Mutating a nanobody against a DUF2624 domain-containing protein

The target was a DUF2624 domain-containing protein: MILIQKIVLQRLNQITANDLLRYAKQYGVSLTSNQAAEVAKLMNGKNVNIFNDAERSRLLKQVEAITSKQTAQTVNDLFNQFTS

The starting nanobody, numbered sequentially rather than by an antibody scheme: QLQLVETGGGLVKPGGSLRLSCVVSGFPVDVGWMAWVRQAPGKELEWVSDIFAFVGLTYYADSVKGRFTISTDNAKNTLYLQMSSLKPEDTAVYYCARRRVRGGVARDYWGQGTQVTVSS

This is the structural model for those sequences.
Amino acid sequence: MILIQKIVLQRLNQITANDLLRYAKQYGVSLTSNQAAEVAKLMNGKNVNIFNDAERSRLLKQVEAITSKQTAQTVNDLFNQFTS
Amino acid sequence: QLQLVETGGGLVKPGGSLRLSCVVSGFPVDVGWMAWVRQAPGKELEWVSDIFAFVGLTYYADSVKGRFTISTDNAKNTLYLQMSSLKPEDTAVYYCARRRVRGGVARDYWGQGTQVTVSS
Repeated sequence: MILIQKIVLQRLNQITANDLLRYAKQYGVSLTSNQAAEVAKLMNGKNVNIFNDAERSRLLKQVEAITSKQTAQTVNDLFNQFTS
Repeated sequence: QLQLVETGGGLVKPGGSLRLSCVVSGFPVDVGWMAWVRQAPGKELEWVSDIFAFVGLTYYADSVKGRFTISTDNAKNTLYLQMSSLKPEDTAVYYCARRRVRGGVARDYWGQGTQVTVSS
């Protein structure tokens, strides 16, 4: 695991609802406070490894169920910025 | 669409200070690498500083280490370059830049630039 990936995973493990609302605003995607809180719960303290394809895919399906296909695609795009 | 708009350039005496701003639209400033790049008249582009704010990493060219500080204000989606102890050789147009890789192709996005002139 490269150093940057370790830091990304640590930071994502601490992600908050407010972080998610900020990112949604910057991408121009609708996200309610309740949805942000629910998505944050999927990640905060859960040690999800987005560099593992199965874990990433399962997380994105859970995000889609809480929010929308468009929001899940936006989260996927955000994750791609870490894996390039 | 991704937009980068630099401001804050101007005329300053040697030893002075100046803060450049780059307002980013369409993408989070903290997710991915952001850069300051400068070009003095008749010279090649020079990378000045890089930041990946989400992971807390910063890098500086040797020519500016200890004098320049790169940072972000994530709430304002804005990148900054705080310049101190300015020298005539810092005179250049300063660009904020975003590197994006899609499908194995790297692209750099640039603002219009802001002129910094250091002169007595």

Nothing here was measured; all structures and binding effects are computational predictions.

1. The G26L/V31Y mutant was predicted to bind far less tightly than the starting design, which remained the reference. In CDR1, G26 had only grazed the target's Q26, while V31 nestled among the target's Y23, L78, Q81 and F82. The mutant could not be placed reliably on the target. Tyrosine may have been too large for the valine's site, but the two mutations were not tested separately.

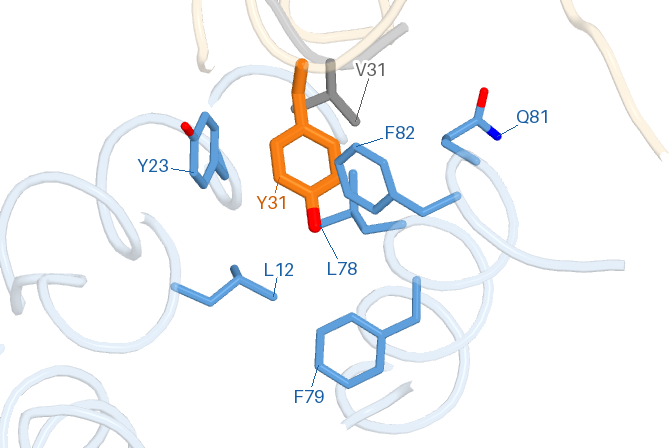
V31Y (old side chain gray, new orange) with target residues including Y23, L78, Q81 and F82 in blue. Dashes in these pictures mark polar contacts in a single prediction; the discussion ignores those that don't recur across predictions.

2. Following V105E, the nanobody was expected to bind about as tightly as the reference. Neither side chain at this CDR3 position made lasting contact with the target, so the new charge probably had little to act on. V105 was retained.

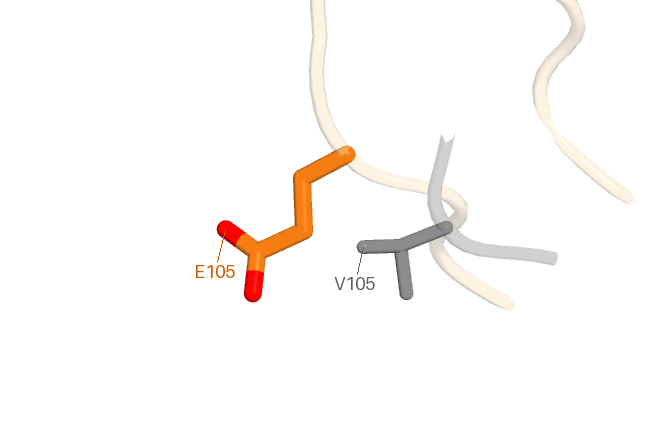
V105E, with no target residue close enough to draw.

3. The predicted effect of F54Y on binding was strongly detrimental. F54 in CDR2 had rested against the target's R11, L12, Y23 and F82, and the mutant had no convincing binding mode. Tyrosine adds only a hydroxyl, which suggests that this largely nonpolar pocket lacked either the room or a hydrogen-bond partner for it.

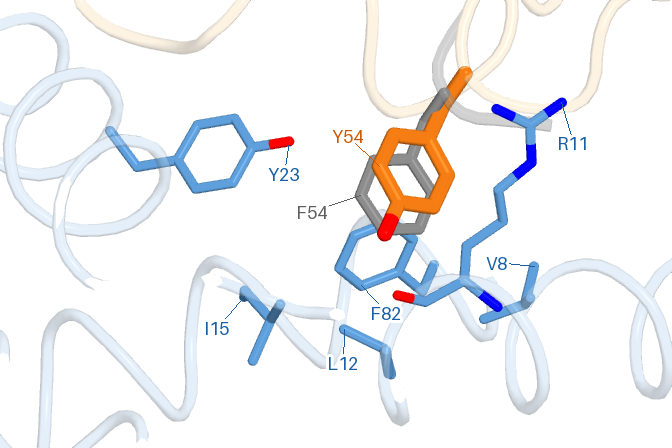
F54Y amid the target's V8, R11, L12, I15, Y23 and F82.

4. The D30N/G103D mutant was modelled as binding much more weakly than the reference. D30 in CDR1 had formed a salt bridge with the target's R22 and a hydrogen bond to its Y23, whereas G103 in CDR3 had no consistent contact. No reliable complex emerged. Losing the charge at position 30 was a plausible cause, though replacing a flexible glycine could also have disturbed CDR3.

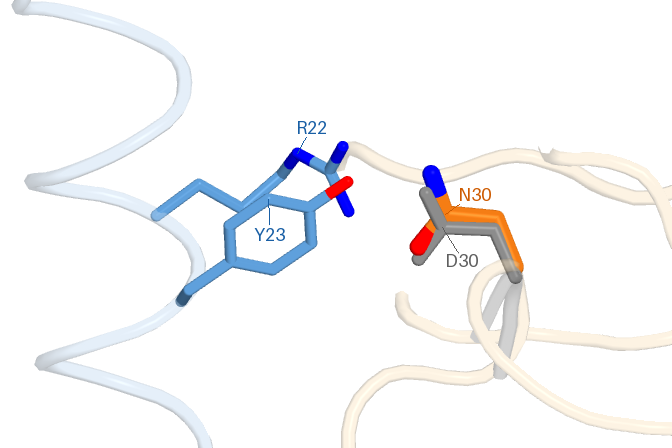
D30N overlaid on the reference pose, beside the target's R22 and Y23.

5. With V55A and R100L, the nanobody was predicted to bind more tightly, and this mutant became the reference. In CDR2, V55 had leaned on the target's I7 and V8, while alanine only brushed its I7 and R11. The binder's F52, however, gained contact with the target's I4 and V8, perhaps because a smaller neighbour let it approach. Position 100 in CDR3 skimmed the target's Q81 both before and after. Neither mutation could be credited alone.

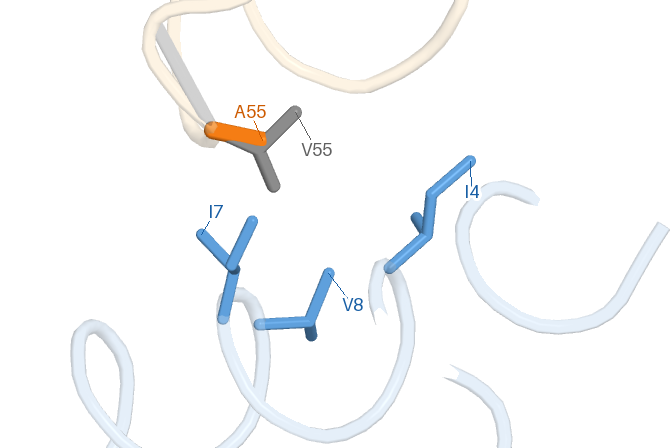
V55A beside the target's I4, I7 and V8.

6. The computed effect of R99L on binding was severely unfavorable. This CDR3 arginine had made only marginal contact with the target's Q81, yet the mutant could not be positioned with confidence. The contacts did not explain the loss; a role in shaping the loop was one possibility.

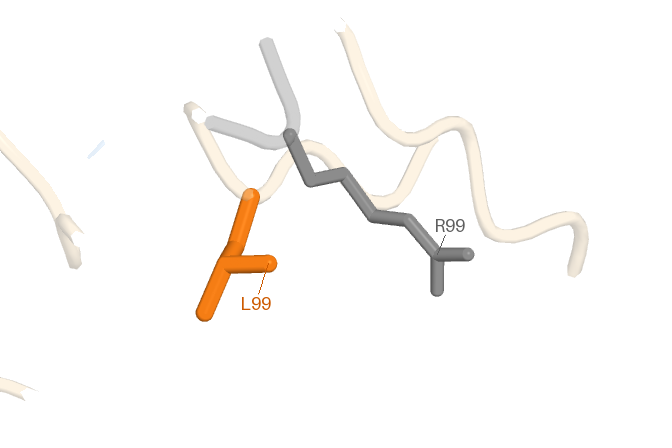
R99L overlaid on the reference pose, with no target residue near enough to show.

7. The F52D/L100D mutant was predicted to bind far more weakly than the reference. The binder's F52 had covered the target's I4, V8 and F82, while L100 lay at the fringe near the target's Q81. The mutant gave no dependable pose. Burying a carboxylate against that hydrophobic patch would probably be costly, although L100D may have contributed too.

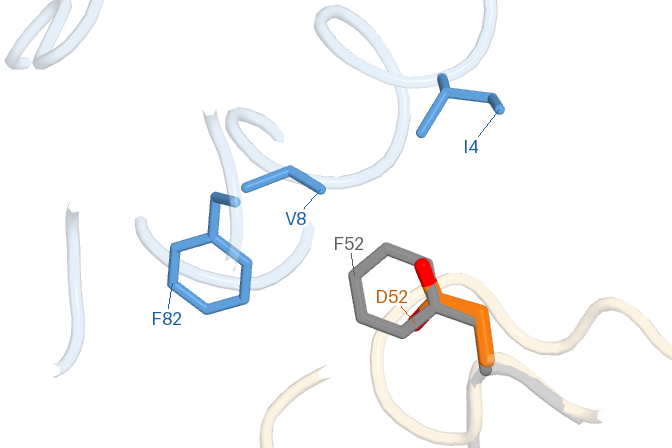
F52D overlaid on the reference pose, with the target's I4, V8 and F82.

8. Following P28Y and D30F, binding was expected to weaken. The CDR1 proline had sat against the target's Y23, Q26 and Y27. In a shifted pose, tyrosine instead met the target's Y27, L78 and Q81, with a backbone hydrogen bond to Q81. The binder's F30 lay against the target's Y23 and Y27, giving up aspartate's salt bridge and hydrogen bond. The new aromatic contacts apparently did not repay what was lost, and neither mutation was kept.

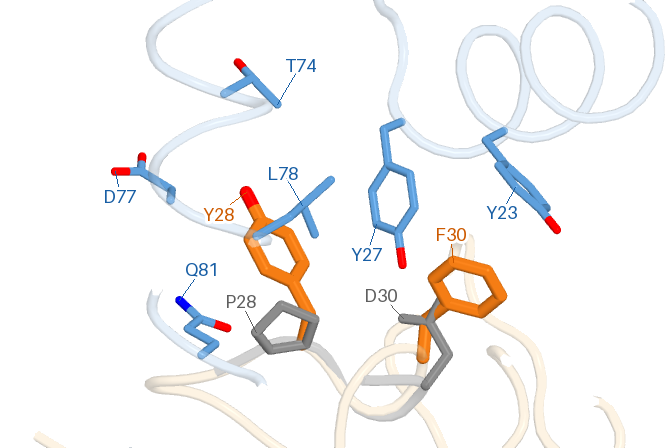
P28Y and D30F with the reference overlaid on the new pose, near the target's Y23, Y27, L78 and Q81.

9. The modelled effect of D30V on binding was detrimental. Valine still touched the target's Y23 but could neither hydrogen-bond to it nor pair with its R22. The binder's V31 also lost contact with the target's Q81. Nonpolar contact alone seemed a poor substitute for aspartate's polar interactions.

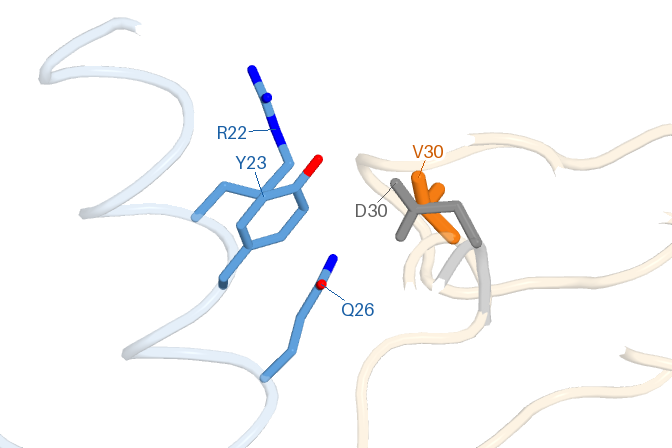
D30V beside the target's R22, Y23 and Q26.

10. The W33L mutant was predicted to bind about as tightly as the reference. The CDR1 tryptophan had scarcely reached the target's I4, whereas leucine settled against its I7 and V8. Because the nanobody adopted a different pose, this was not a simple local swap and said little about leucine in the original arrangement. W33 stayed.

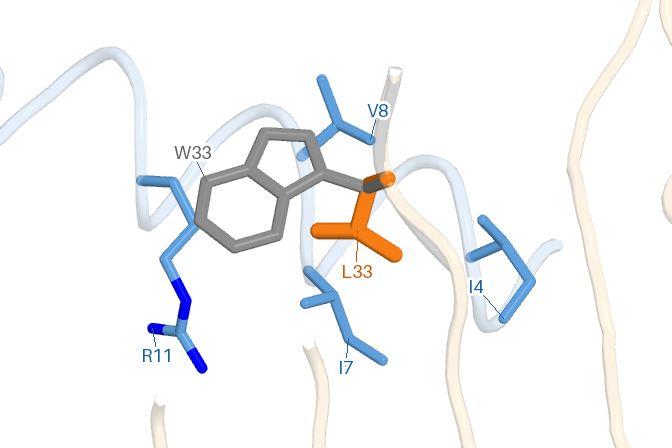
W33L with the reference overlaid on the new pose, near the target's I4, I7, V8 and R11.

11. After D108Y, the nanobody was expected to bind more tightly, and the mutation was carried forward. Neither aspartate nor tyrosine at this CDR3 position held a steady contact with the target, so the contacts offered no explanation. An indirect effect on loop shape or overall charge was possible.

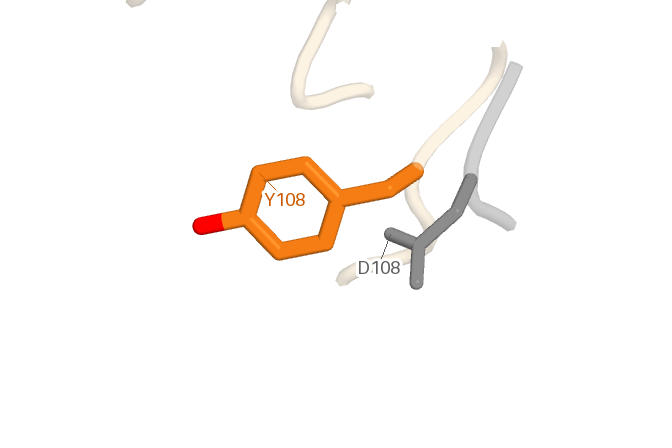
D108Y, with no target residue within drawing range.

12. The predicted effect of D30N alone on binding was strongly detrimental. Asparagine kept the hydrogen bond to the target's Y23 but lost the salt bridge with its R22. Since the two side chains are nearly the same size, this pointed to the negative charge as the valuable feature.

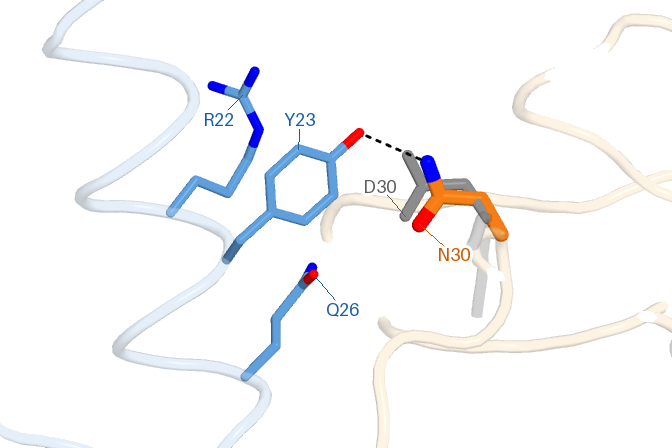
D30N beside the target's R22, Y23 and Q26.

13. The V29A mutant was predicted to bind far more tightly and became the reference. Neither residue at this CDR1 position made persistent contact with the target, but the neighbours' contacts changed. The binder's G26 gained a backbone-to-backbone hydrogen bond with the target's Q26, and the binder's F27 gained contact with the target's Y27 and D77. Framework N77 lost its hydrogen bond to the target's Q26. The smaller side chain may have let the loop settle more closely against the helix.

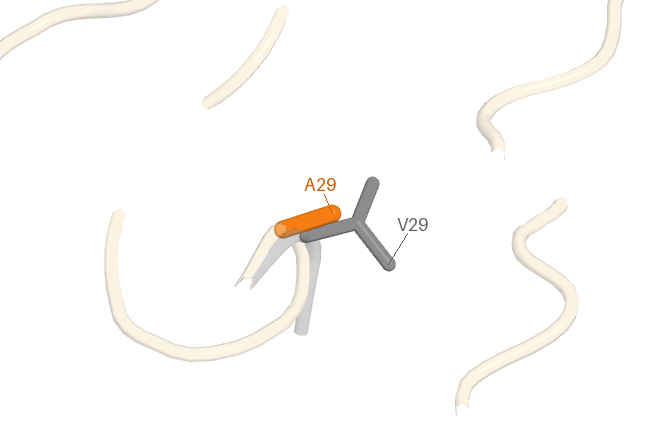
V29A, with no target residue close enough to show.

14. Following P28L, modelled binding was much weaker. Leucine reached the same target residues as proline: Y23, Q26, Y27 and L78. However, the binder's G26 and F27 lost their backbone hydrogen bonds with the target's Q26, and F27 came away from the target's Y27. Proline's constrained backbone had probably helped hold the loop in position.

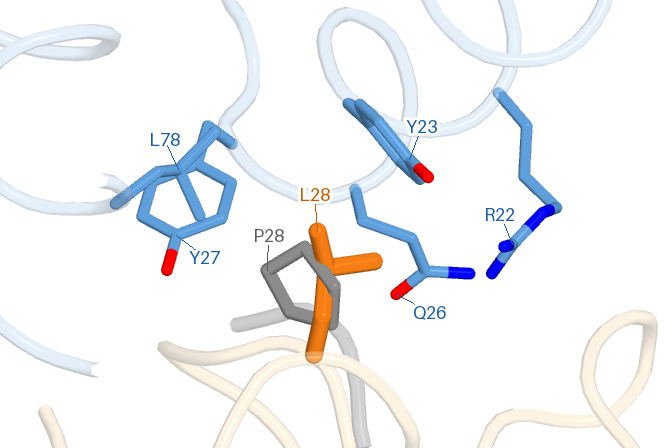
P28L among the target's R22, Y23, Q26, Y27 and L78.

15. The computed effect of P28R on binding was highly unfavorable. Proline had fitted against the target's Y23, Q26, Y27 and L78, while the mutant yielded no trustworthy complex. A long, flexible, charged side chain presumably suited neither the loop's shape nor this mostly aromatic and aliphatic surface.

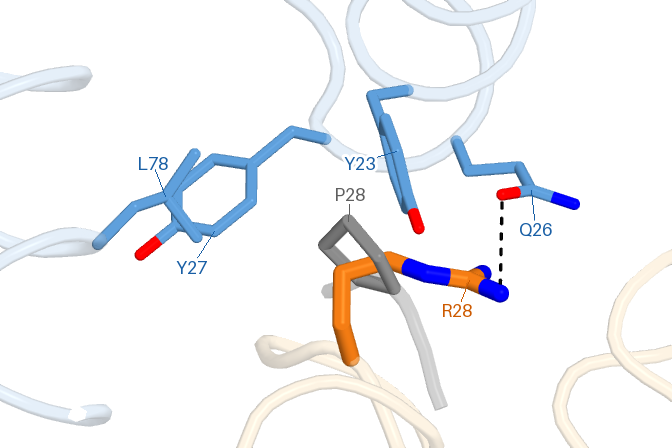
P28R with the target's Y23, Q26, Y27 and L78.

16. The L100W mutant was predicted to bind far less tightly than the reference. Leucine had hardly touched the target's Q81, whereas tryptophan pressed against both that residue and the target's Y27. Meanwhile, the binder's G26 lost its backbone hydrogen bond, and its F27 and P28 lost contact with the target's D77 and Y27, respectively. The bulky ring appeared to gain its contacts by crowding CDR1.

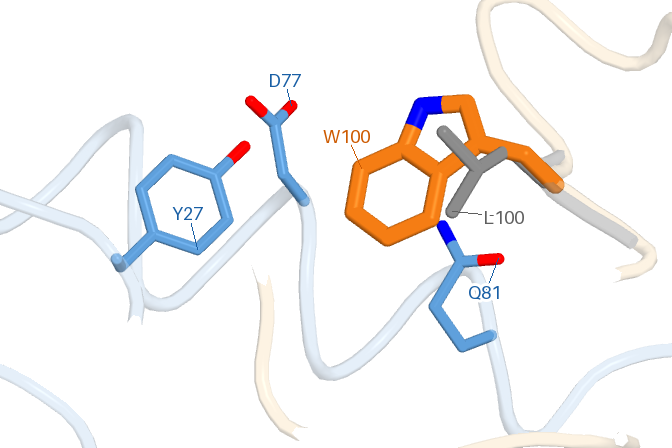
L100W near the target's Y27, D77 and Q81.

17. With D30H, the nanobody was expected to bind much more weakly. Histidine merely grazed the target's Y23, with neither aspartate's hydrogen bond nor its salt bridge to the target's R22. The losses spread to the binder's G26 backbone bond and to the contacts that its F27 and R102 had made with the target's D77. The aspartate thus seemed to anchor more than its immediate surroundings.

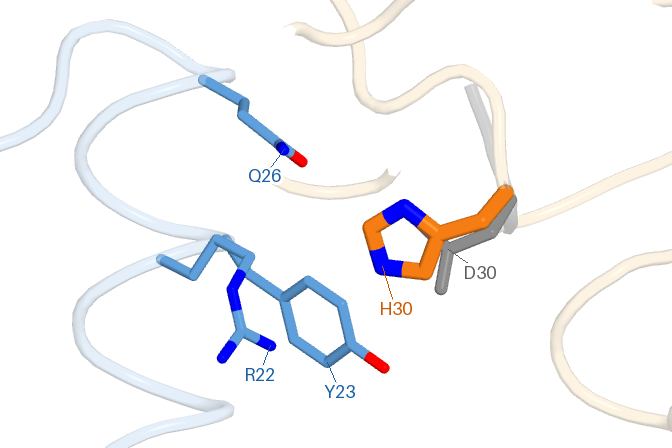
D30H beside the target's R22, Y23 and Q26.

18. The predicted effect of L57M on binding was roughly neutral. Both side chains at this CDR2 position lay against the target's I4, consistent with one medium-sized hydrophobic residue standing in for another. The reference kept L57.

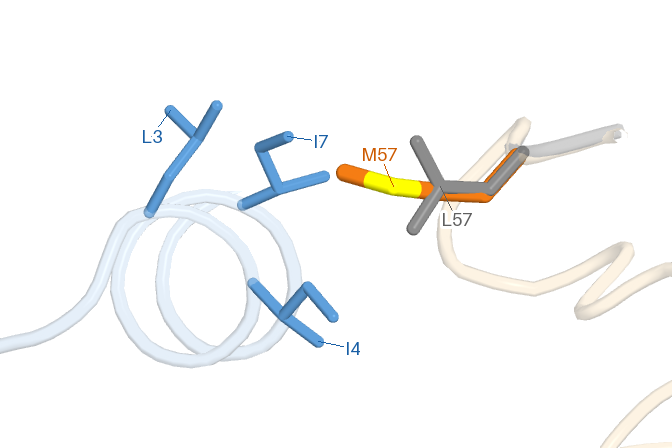
L57M near the target's L3, I4 and I7.

19. The P28G/F54S mutant was modelled as binding far less tightly than the reference. It lacked both the proline that had met the target's Y23, Q26, Y27 and L78 and the ring that had lain among the target's V8, R11, L12, Y23 and F82. No credible pose was found. A looser CDR1 and an emptied pocket were both likely costs, but their shares could not be separated.

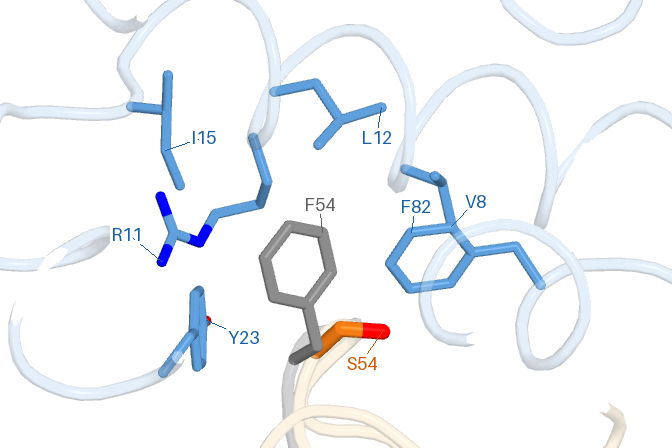
F54S overlaid on the reference pose, amid the target's V8, R11, L12, I15, Y23 and F82.

The best design overall was mutant 13, which carried V29A, V55A, R100L and D108Y and was predicted to bind far more tightly than the starting nanobody. Its interface was modelled with confidence, and its sequence was: QLQLVETGGGLVKPGGSLRLSCVVSGFPADVGWMAWVRQAPGKELEWVSDIFAFAGLTYYADSVKGRFTISTDNAKNTLYLQMSSLKPEDTAVYYCARRLVRGGVARYYWGQGTQVTVSS

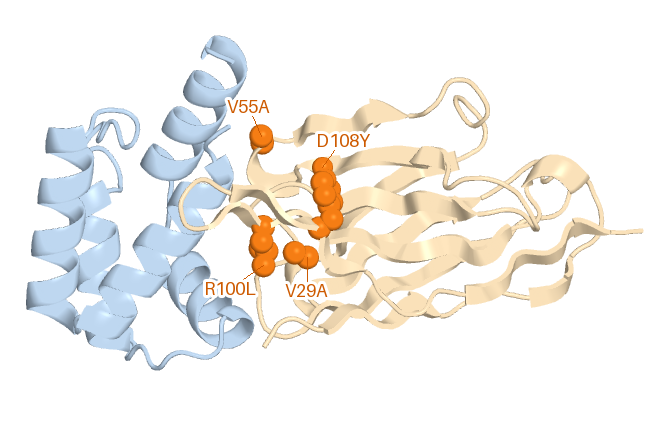
The final complex, with the target pale blue, the binder pale orange and side chains that differ from the start as orange spheres.

For this target, the predictions favored hydrophobic coverage of the helices together with a well-placed negative charge. In CDR2, that meant phenylalanines at 52 and 54 against the target's I4, V8, L12, Y23 and F82, with leucine or methionine at 57. In CDR1, it meant aspartate at 30 to pair with the target's R22 and hydrogen-bond to its Y23. The binder's compact V31 sat among the target's Y23, L78, Q81 and F82.

The predictions also favored proline at binder position 28 and alanine at 29, apparently because they let the backbone of G26 and F27 meet the target's Q26. Tyrosine at binder position 108 helped without lasting contact, and alanine at 55 with leucine at 100 helped as a pair. CDR3 completed the modelled interface with a backbone hydrogen bond from V101 to the target's Q81 and a salt bridge from R102 to the target's D77, though neither binder position was varied.

The binder changes to avoid, on these predictions, were removing the charge at 30, replacing P28 or R99, making the CDR2 phenylalanines more polar, and putting tryptophan at 100. Extra side-chain contact was no gain when it came at the expense of CDR1's fit.